Engineer: The site on this DUF4939 domain-containing protein from Austropuccinia psidii MF-1 mixes aromatic and aliphatic side chains with lysine, arginine and glutamate. How does a helical minibinder of 65 residues cover the greasy surface while accommodating the charges?

The target sequence is: MQQMTEIMANFQSGSSSDSSRPPALKTSSMKAPECLDGTQPFKARSFIQSCKLIFHNALENFSKDRKKVLYATSFLIGRAARWIEPYLSNLTNQDPSYLLNSWKLFESQLFTLF

The starting binder is: SPIPGETAAERERRREREIRRLHRRYRPQFQKALAKLGDSDEELEKLIRLFLRYFKQLRKIEDSD

Predicted structure:
């Protein structure tokens, strides 16, 4: 029978000699957003609000808009997933006006399209 | 592959279950990759590949052809 103690012991033992393992995102105490498929009216607003609450609760993990947008992208399915997929082919683009680098642009386009 | 005798409604419920199962399998992988994400091109490329693999499988379920 697996227990939470085993996970915590592994995390603790990895901190003393090699920094190759980054800290986990600090979202474990927050309810994750419901997946968004872009077919249900008004679901986009509650999805965005859930993401913002998570970002606010873990600001040190979400200092860059790119991380915010990619976090939200991990919950997209269906029509919403098909919308964002072409932008992933240029994920290394660092232009602040590129969709994946701007939370405001991501949010605005999500509300326009869904 | 289609199940013989399955109605359209049953097929849609099965697809929905498969989508939820697929996302449940990928979600921890996304969270780990996002936690590692800094300015490294290597880690960013790994995250891109993970998303593309997930979206490809998601399309297969949703298109069900």
């Amino acid at each position: 029978m697996q227990q939470m103690t085993e996970i915590m012991a592994n995390f603790q033992s990895g901190s003393s000699s090699d920094s190759s393992r980054p800290p986990a995102l600090k979202t474990s105490s927050m309810k994750a957003p419901e997946c968004l498929d872009g077919t249900q009216p008004f679901k986009a607003r509650s999805f965005i609000q859930s993401c913002k609450l998570i970002f606010h609760n873990a600001l040190e993990n979400f200092s860059k808009d790119r991380k915010k947008v990619l976090y939200a992208t991990s919950f997209l399915i269906g029509r919403a997933a098909r919308w964002i997929e072409p932008y992933l082919s240029n994920l290394t683009n660092q232009d602040p006006s590129y969709l994946l680098n701007s939370w405001k642009l991501f949010e605005s386009q999500l509300f326009t399209l869904f | 592959s289609p199940i013989p005798g399955e109605t359209a409604a049953e097929r849609e419920r099965r697809r929905e279950r498969e989508i939820r199962r697929l996302h449940r399998r990928y979600r921890p992988q996304f969270q780990k990759a996002l936690a590692k994400l800094g300015d490294s091109d290597e880690e960013l490329e790994k995250l891109i590949r993970l998303f593309l693999r997930y979206f490809k499988q998601l399309r297969k379920i949703e298109d069900s052809d």

Analyst: It lays two helices across the site, joined by a loop. The structures and binding effects discussed here are all computed predictions, not measurements. Each round is compared with the parent sequence, the best design up to that point, and changes are always to the binder.

Engineer: Is the interaction with the target likely to be reinforced by Y54L?

Analyst: No, it is likely left as is, and the parent sequence stays. Tyr54, on the binder's second helix, only grazes the target's Leu76 and Ile77, and leucine makes no lasting contact. The ring apparently contributes little.

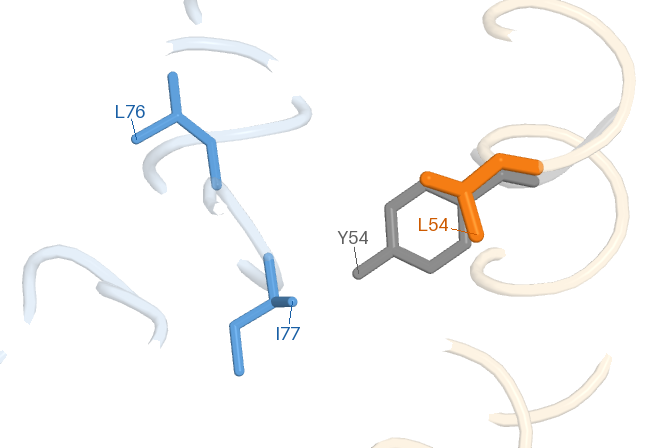
Y54L near target Leu76 and Ile77, with the old side chain gray, the new one orange and target residues blue. Throughout, dashed lines are the polar contacts of just the one model drawn; some don't hold up in repeat predictions, and the text doesn't count them.

Engineer: Are I19V, F30A and E62A together likely to hurt the interaction?

Analyst: Yes, they likely hurt it badly, and the variant has no reliable placement. In the parent sequence, Ile19 and Phe30 on the first helix rest against target Ile77 and Ser74. Glu62, on the second, hydrogen-bonds to the target's Gly78 backbone and pairs with its Arg82. All three side chains shrink, so the blame cannot be divided.

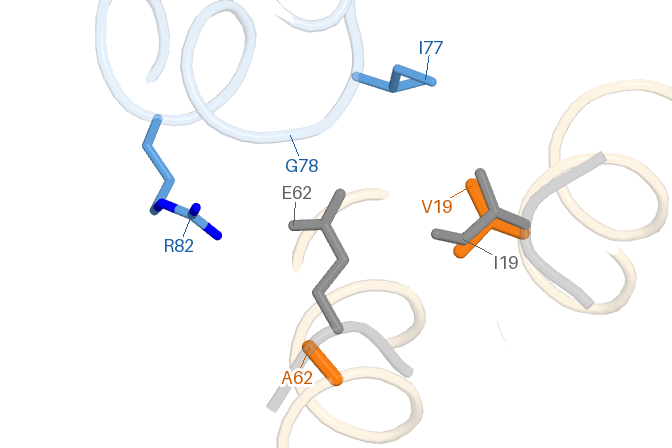
E62A and I19V, overlaid on the earlier pose, with target Ile77, Gly78 and Arg82.

Engineer: Tighter or looser binding after L34F?

Analyst: Looser, by prediction. Leu34, in the first helix, packs against target Leu70 and Tyr71, and its backbone hydrogen-bonds to target Lys67. Phenylalanine keeps the packing but loses that bond, while binder Gly38 and Asp39 engage Lys67 instead. The larger ring may be disturbing the fit beside the loop.

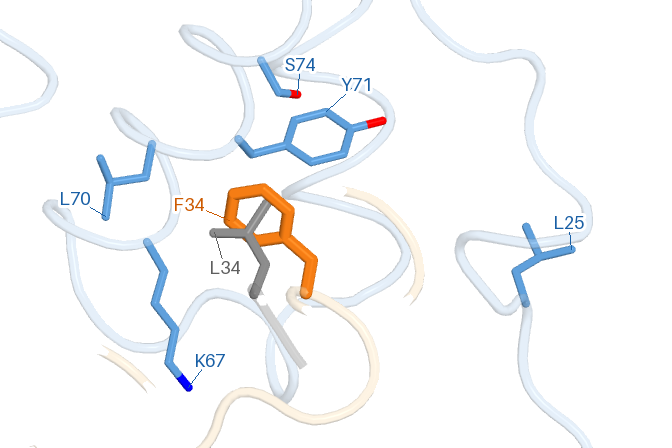
L34F with target Lys67, Leu70, Tyr71 and Ser74.

Engineer: I need a binder at least as good as the parent sequence. Does the F55W variant clear that bar?

Analyst: No, it is predicted to fall short. Phe55, in the second helix, nestles among target Thr73, Ala81, Ile84, Glu85 and Leu88. Tryptophan touches the same residues, but binder Phe51 loses target Leu70, suggesting that the extra bulk displaces neighboring packing.

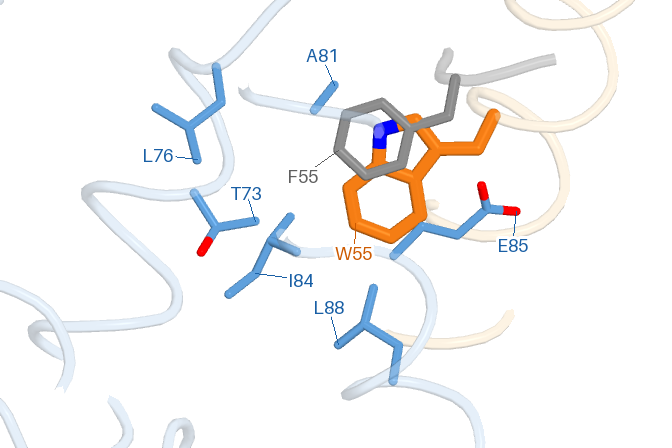
F55W among target Thr73, Ala81, Ile84, Glu85 and Leu88.

Engineer: Is A35P likely to reinforce the interaction?

Analyst: No, it likely undermines it. Ala35, near the end of the binder's first helix, just brushes target Lys67. The proline variant gains a backbone hydrogen bond there, but proline lacks the amide hydrogen a helix relies on, and local strain may outweigh the gain.

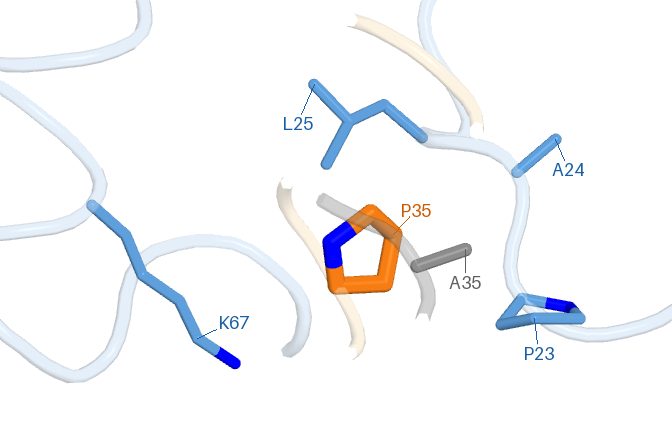
A35P, with the old binder overlaid on the new pose, near target Lys67 and Leu25.

Engineer: Could you tell me whether R27I is likely to hurt the interaction?

Analyst: No, it should actually help, and this variant becomes the parent sequence. Arg27, on the first helix, lies against target Phe75. Isoleucine keeps that contact and adds target Ser74. A compact hydrocarbon plausibly covers the aromatic surface better than a long, flexible, charged side chain.

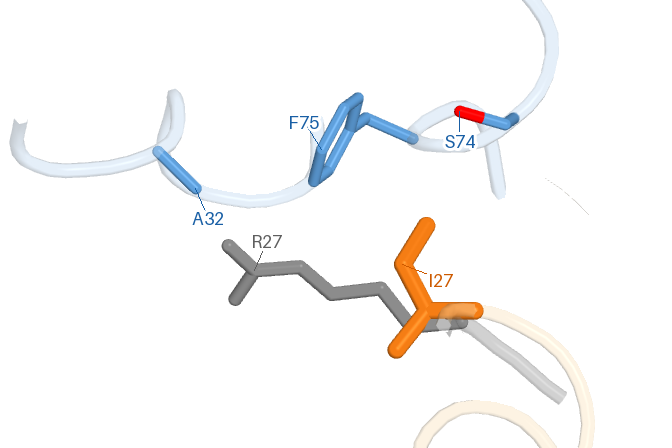
R27I beside target Ser74 and Phe75.

Engineer: Does H23G make binding tighter or looser?

Analyst: Much looser, the prediction says, with no dependable binding position. His23, in the first helix, packs against target Cys35 and Phe75 and hydrogen-bonds to the target's Ser74 backbone. Glycine can supply none of those side-chain contacts and may also loosen the helix.

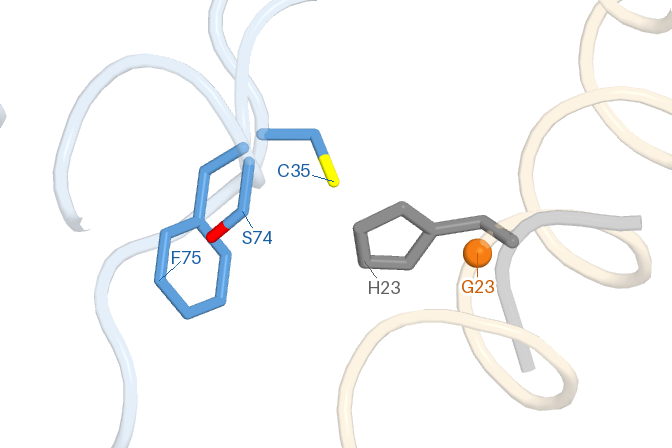
H23G with target Cys35, Ser74 and Phe75.

Engineer: Does a variant with D39N, E45Y and F55D at least match the parent sequence?

Analyst: No, it is predicted to fall far short, without a credible docked arrangement. Asparagine removes the charge that pairs the binder's loop residue Asp39 with target Lys64. Glu45, on the second helix, has no stable contact to lose. Aspartate at 55 would put a negative charge into a largely nonpolar pocket beside target Glu85. That looks costly, but this round isolates no single cause.

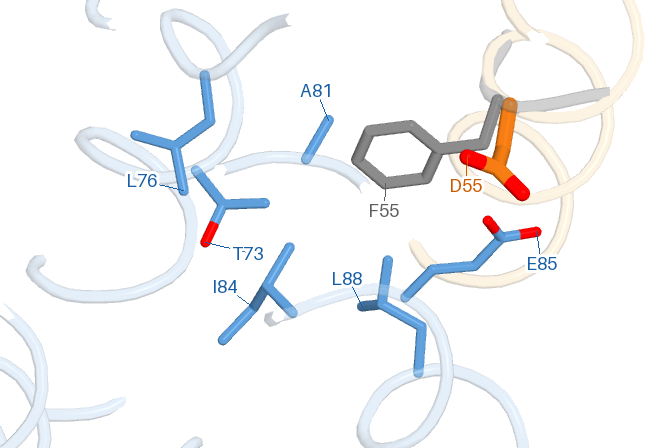
F55D, overlaid on the earlier pose, among target Ala81, Ile84, Glu85 and Leu88.

Engineer: Are L37W, E45S and E62M likely to strengthen the interaction?

Analyst: No, they likely weaken it. In the binder's loop, Trp37 spreads across target Arg66, Lys67 and Leu70 but loses Leu37's backbone hydrogen bond to Lys67. Ser45 merely skims target Leu91. Met62 lies against target Gly78 and Arg82 without glutamate's hydrogen bond or salt bridge. Taken together, the added packing seems not to repay the lost polar bonds.

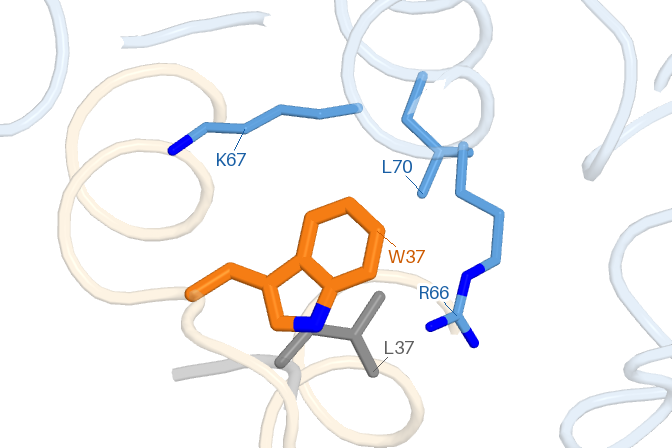
L37W against target Arg66, Lys67 and Leu70.

Engineer: Is K60A likely to do the interaction any harm?

Analyst: No, it should help, and it is carried into the parent sequence. Neither lysine nor alanine at this second-helix position holds a contact with the target, but binder Leu58 now packs against target Ile77. The effect is presumably indirect, perhaps because alanine favors a helix.

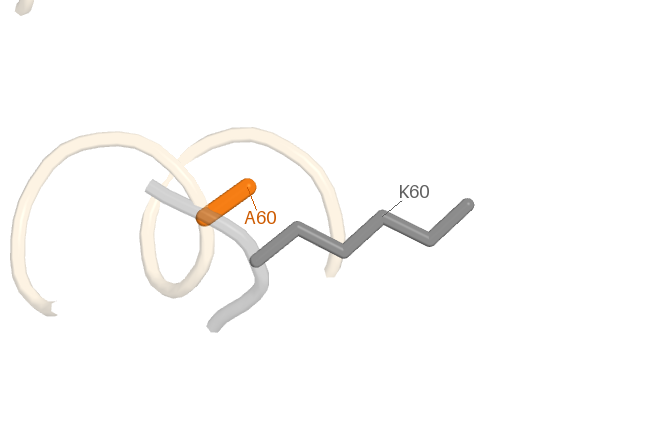
K60A, with no target residue close enough to be drawn.

Engineer: Tighter or looser with F30L?

Analyst: Far looser, as modelled. Leucine still touches target Ser74, as Phe30 does, but the binder shifts. Its Phe55 gains target Thr73, while its Ile19 leaves target Ile77 and its His23 loses both target Phe75 and the hydrogen bond to Ser74. The phenyl ring seems to position the first helix, a bigger job than its own contact suggests.

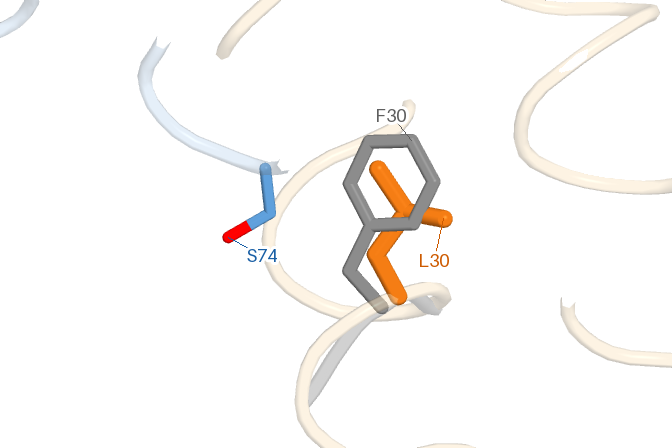
F30L beside target Ser74, with the old binder overlaid on the new pose.

Engineer: My bar is still the parent sequence. Do F30H, L52N and R59D together clear it?

Analyst: No, they are predicted to miss it widely. His30 stays against target Ser74, but on the second helix Asn52 gives up leucine's packing on target Leu88. Asp59 trades arginine's salt bridge with target Glu85 for one with target Arg82, relieving a meeting of like charges. The binder shifts, and despite new contacts elsewhere, its His23 leaves target Cys35 and Phe75. This echoes the other Phe30 replacements, though any of the three changes could contribute.

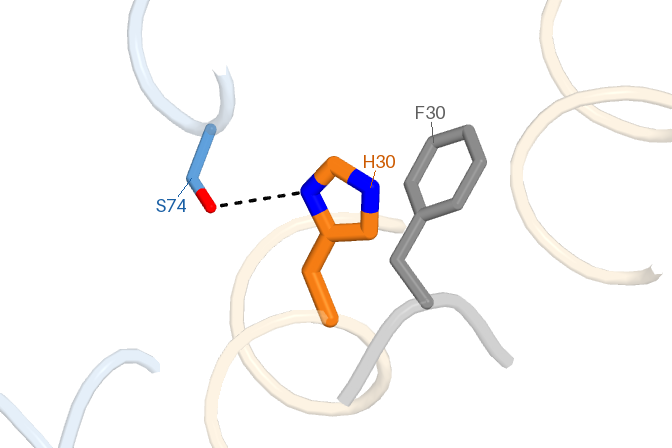
F30H beside target Ser74.

Engineer: Is the interaction likely to be reinforced by I27L, L47M and L52I?

Analyst: No, it is likely undermined. Leu27 keeps isoleucine's contact with target Phe75. On the second helix, Met47 reaches target Leu91, whereas Leu47 only grazes target Leu70, and Ile52 loses target Leu88. All three stay hydrophobic, so shape probably matters, though their effects cannot be separated.

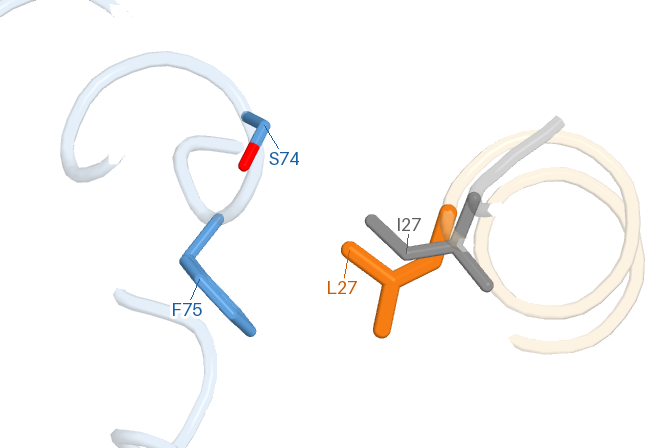
I27L with target Ser74 and Phe75.

Engineer: Would E45Q be likely to hurt the interaction?

Analyst: Yes, it likely hurts it. The change removes a negative charge from the second helix, but neither side chain has a persistent contact with the target. The contacts do not explain this result.

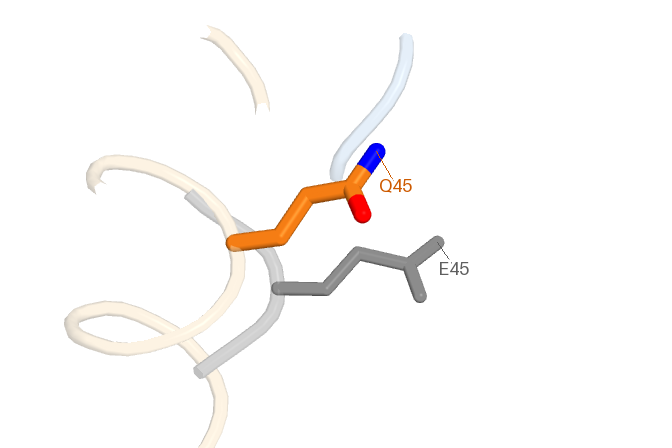
E45Q, with no target residue near enough to be shown.

Engineer: Is binding tighter or looser after L44I?

Analyst: It is expected to be looser. Leu44, early in the second helix, touches target Arg66, Leu91 and Thr92, while isoleucine retains only Leu91. Binder Leu37 also loses its backbone bond to target Lys67, and binder Phe51 loses target Leu70. Branching closer to the backbone appears to suit this spot poorly.

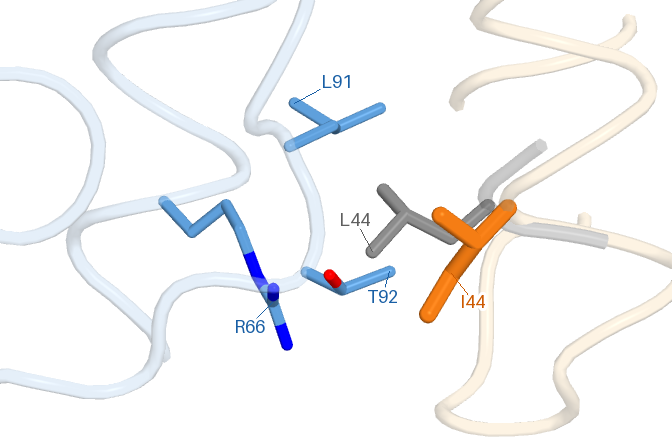
L44I with target Arg66, Leu91 and Thr92.

Engineer: Does A35P, made on the current parent sequence, give a binder at least as good?

Analyst: No, it falls far short in the prediction, with no trustworthy placement. Ala35 again only brushes target Lys67, so that contact is little to lose. Proline has now fared poorly in both backgrounds, which points toward a backbone problem.

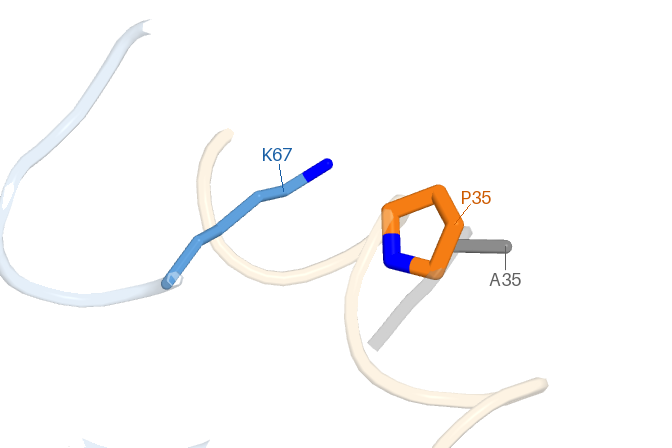
A35P, overlaid on the earlier pose, near target Lys67.

Engineer: Is D39H likely to reinforce the interaction?

Analyst: No, it likely undermines it severely, and no convincing complex emerges. The binder's Asp39 forms a salt bridge with target Lys64, which histidine cannot replace. Both variants lacking this aspartate fare very badly, and here it is the only change, suggesting that the acid anchors the loop.

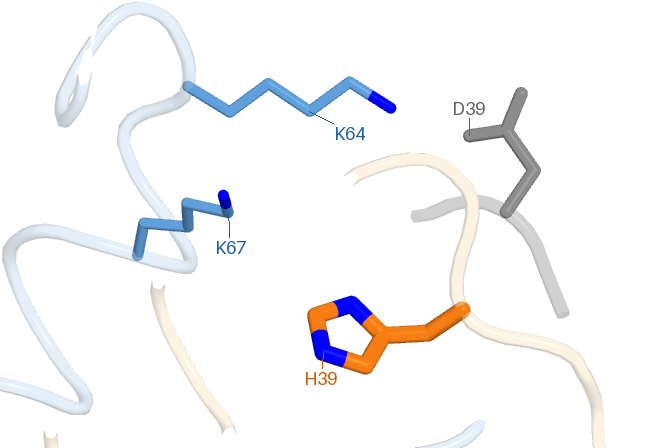
D39H, overlaid on the earlier pose, near target Lys64 and Lys67.

Engineer: Is F55W likely to hurt the interaction in the present parent sequence?

Analyst: Yes, likely by a lot. Tryptophan keeps phenylalanine's pocket contacts and adds target Thr73, but the binder moves. Its Ile19 and Leu58 both lose target Ile77, and its Glu62 loses the bond to the target's Gly78 backbone. Again the larger ring seems to fit only at the expense of other contacts.

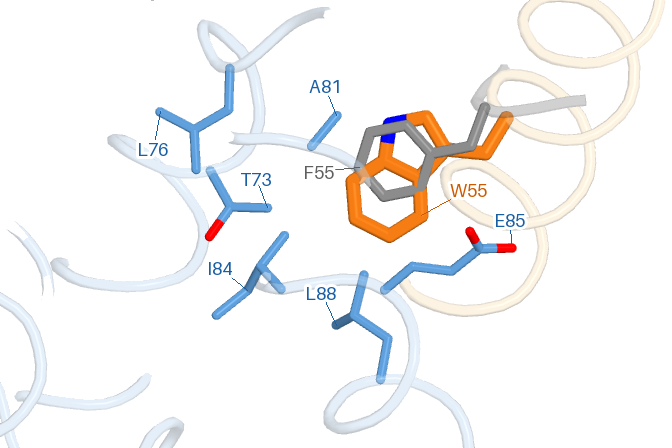
F55W with target Thr73, Ala81, Ile84, Glu85 and Leu88.

Engineer: Tighter or looser after A9G, E45Q and I48V?

Analyst: Tighter, by prediction, and all three enter the parent sequence. Position 9, in the first helix, and position 45 make no lasting target contact before or after. Val48, on the second helix, keeps isoleucine's packing on target Leu91, and binder Phe55 regains target Thr73. The smaller valine might let the helix settle, but no change can claim the credit, and E45Q alone is unfavorable.

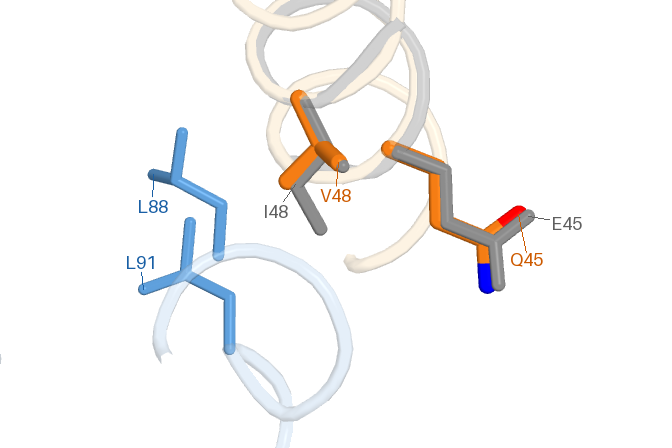
I48V and E45Q with target Leu88 and Leu91.

Engineer: Which design comes out best overall?

Analyst: That last variant, carrying A9G, R27I, E45Q, I48V and K60A. It is predicted to bind far better than the starting design, with a confidently modelled interface.

Its sequence is: SPIPGETAGERERRREREIRRLHRRYIPQFQKALAKLGDSDEELQKLVRLFLRYFKQLRAIEDSD

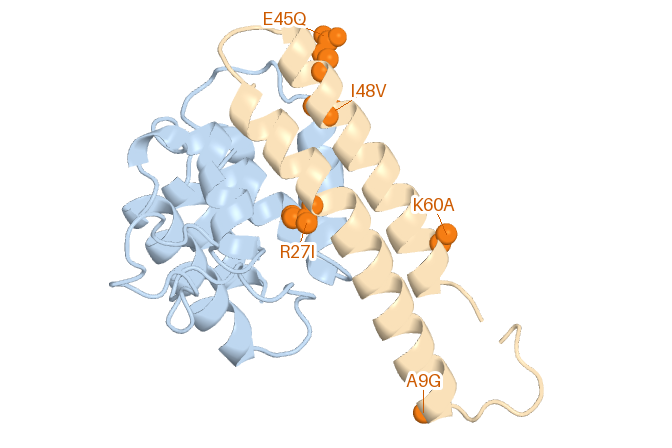
The final complex, with the target pale blue, the binder pale orange and side chains that differ from the start as orange spheres.

Engineer: So what does this target want from a binder?

Analyst: The predictions favor closely fitted hydrophobic packing with polar anchors around it. On the binder's first helix, that means His23 bonding to the target's Ser74 backbone, Ile27 against target Phe75, Phe30 over target Ser74, and Leu34 against target Leu70 and Tyr71. On the second, they favor Leu44 and a small aliphatic residue at 48 against target Leu91, with Phe55 in the pocket around target Ile84 and Leu88. The binder's Phe51 and Leu52 extend that patch, and its Ile19 and Leu58 cover target Ile77.

Among the charges, the best support is for binder Asp39 facing target Lys64. The final model also pairs binder Arg59 with target Glu85, and binder Glu62 and Asp63 with target Arg82, though none of these is tested alone. The predictions argue against larger rings at binder positions 34 and 55, proline at 35, isoleucine at 44, and giving up His23, Phe30 or Asp39.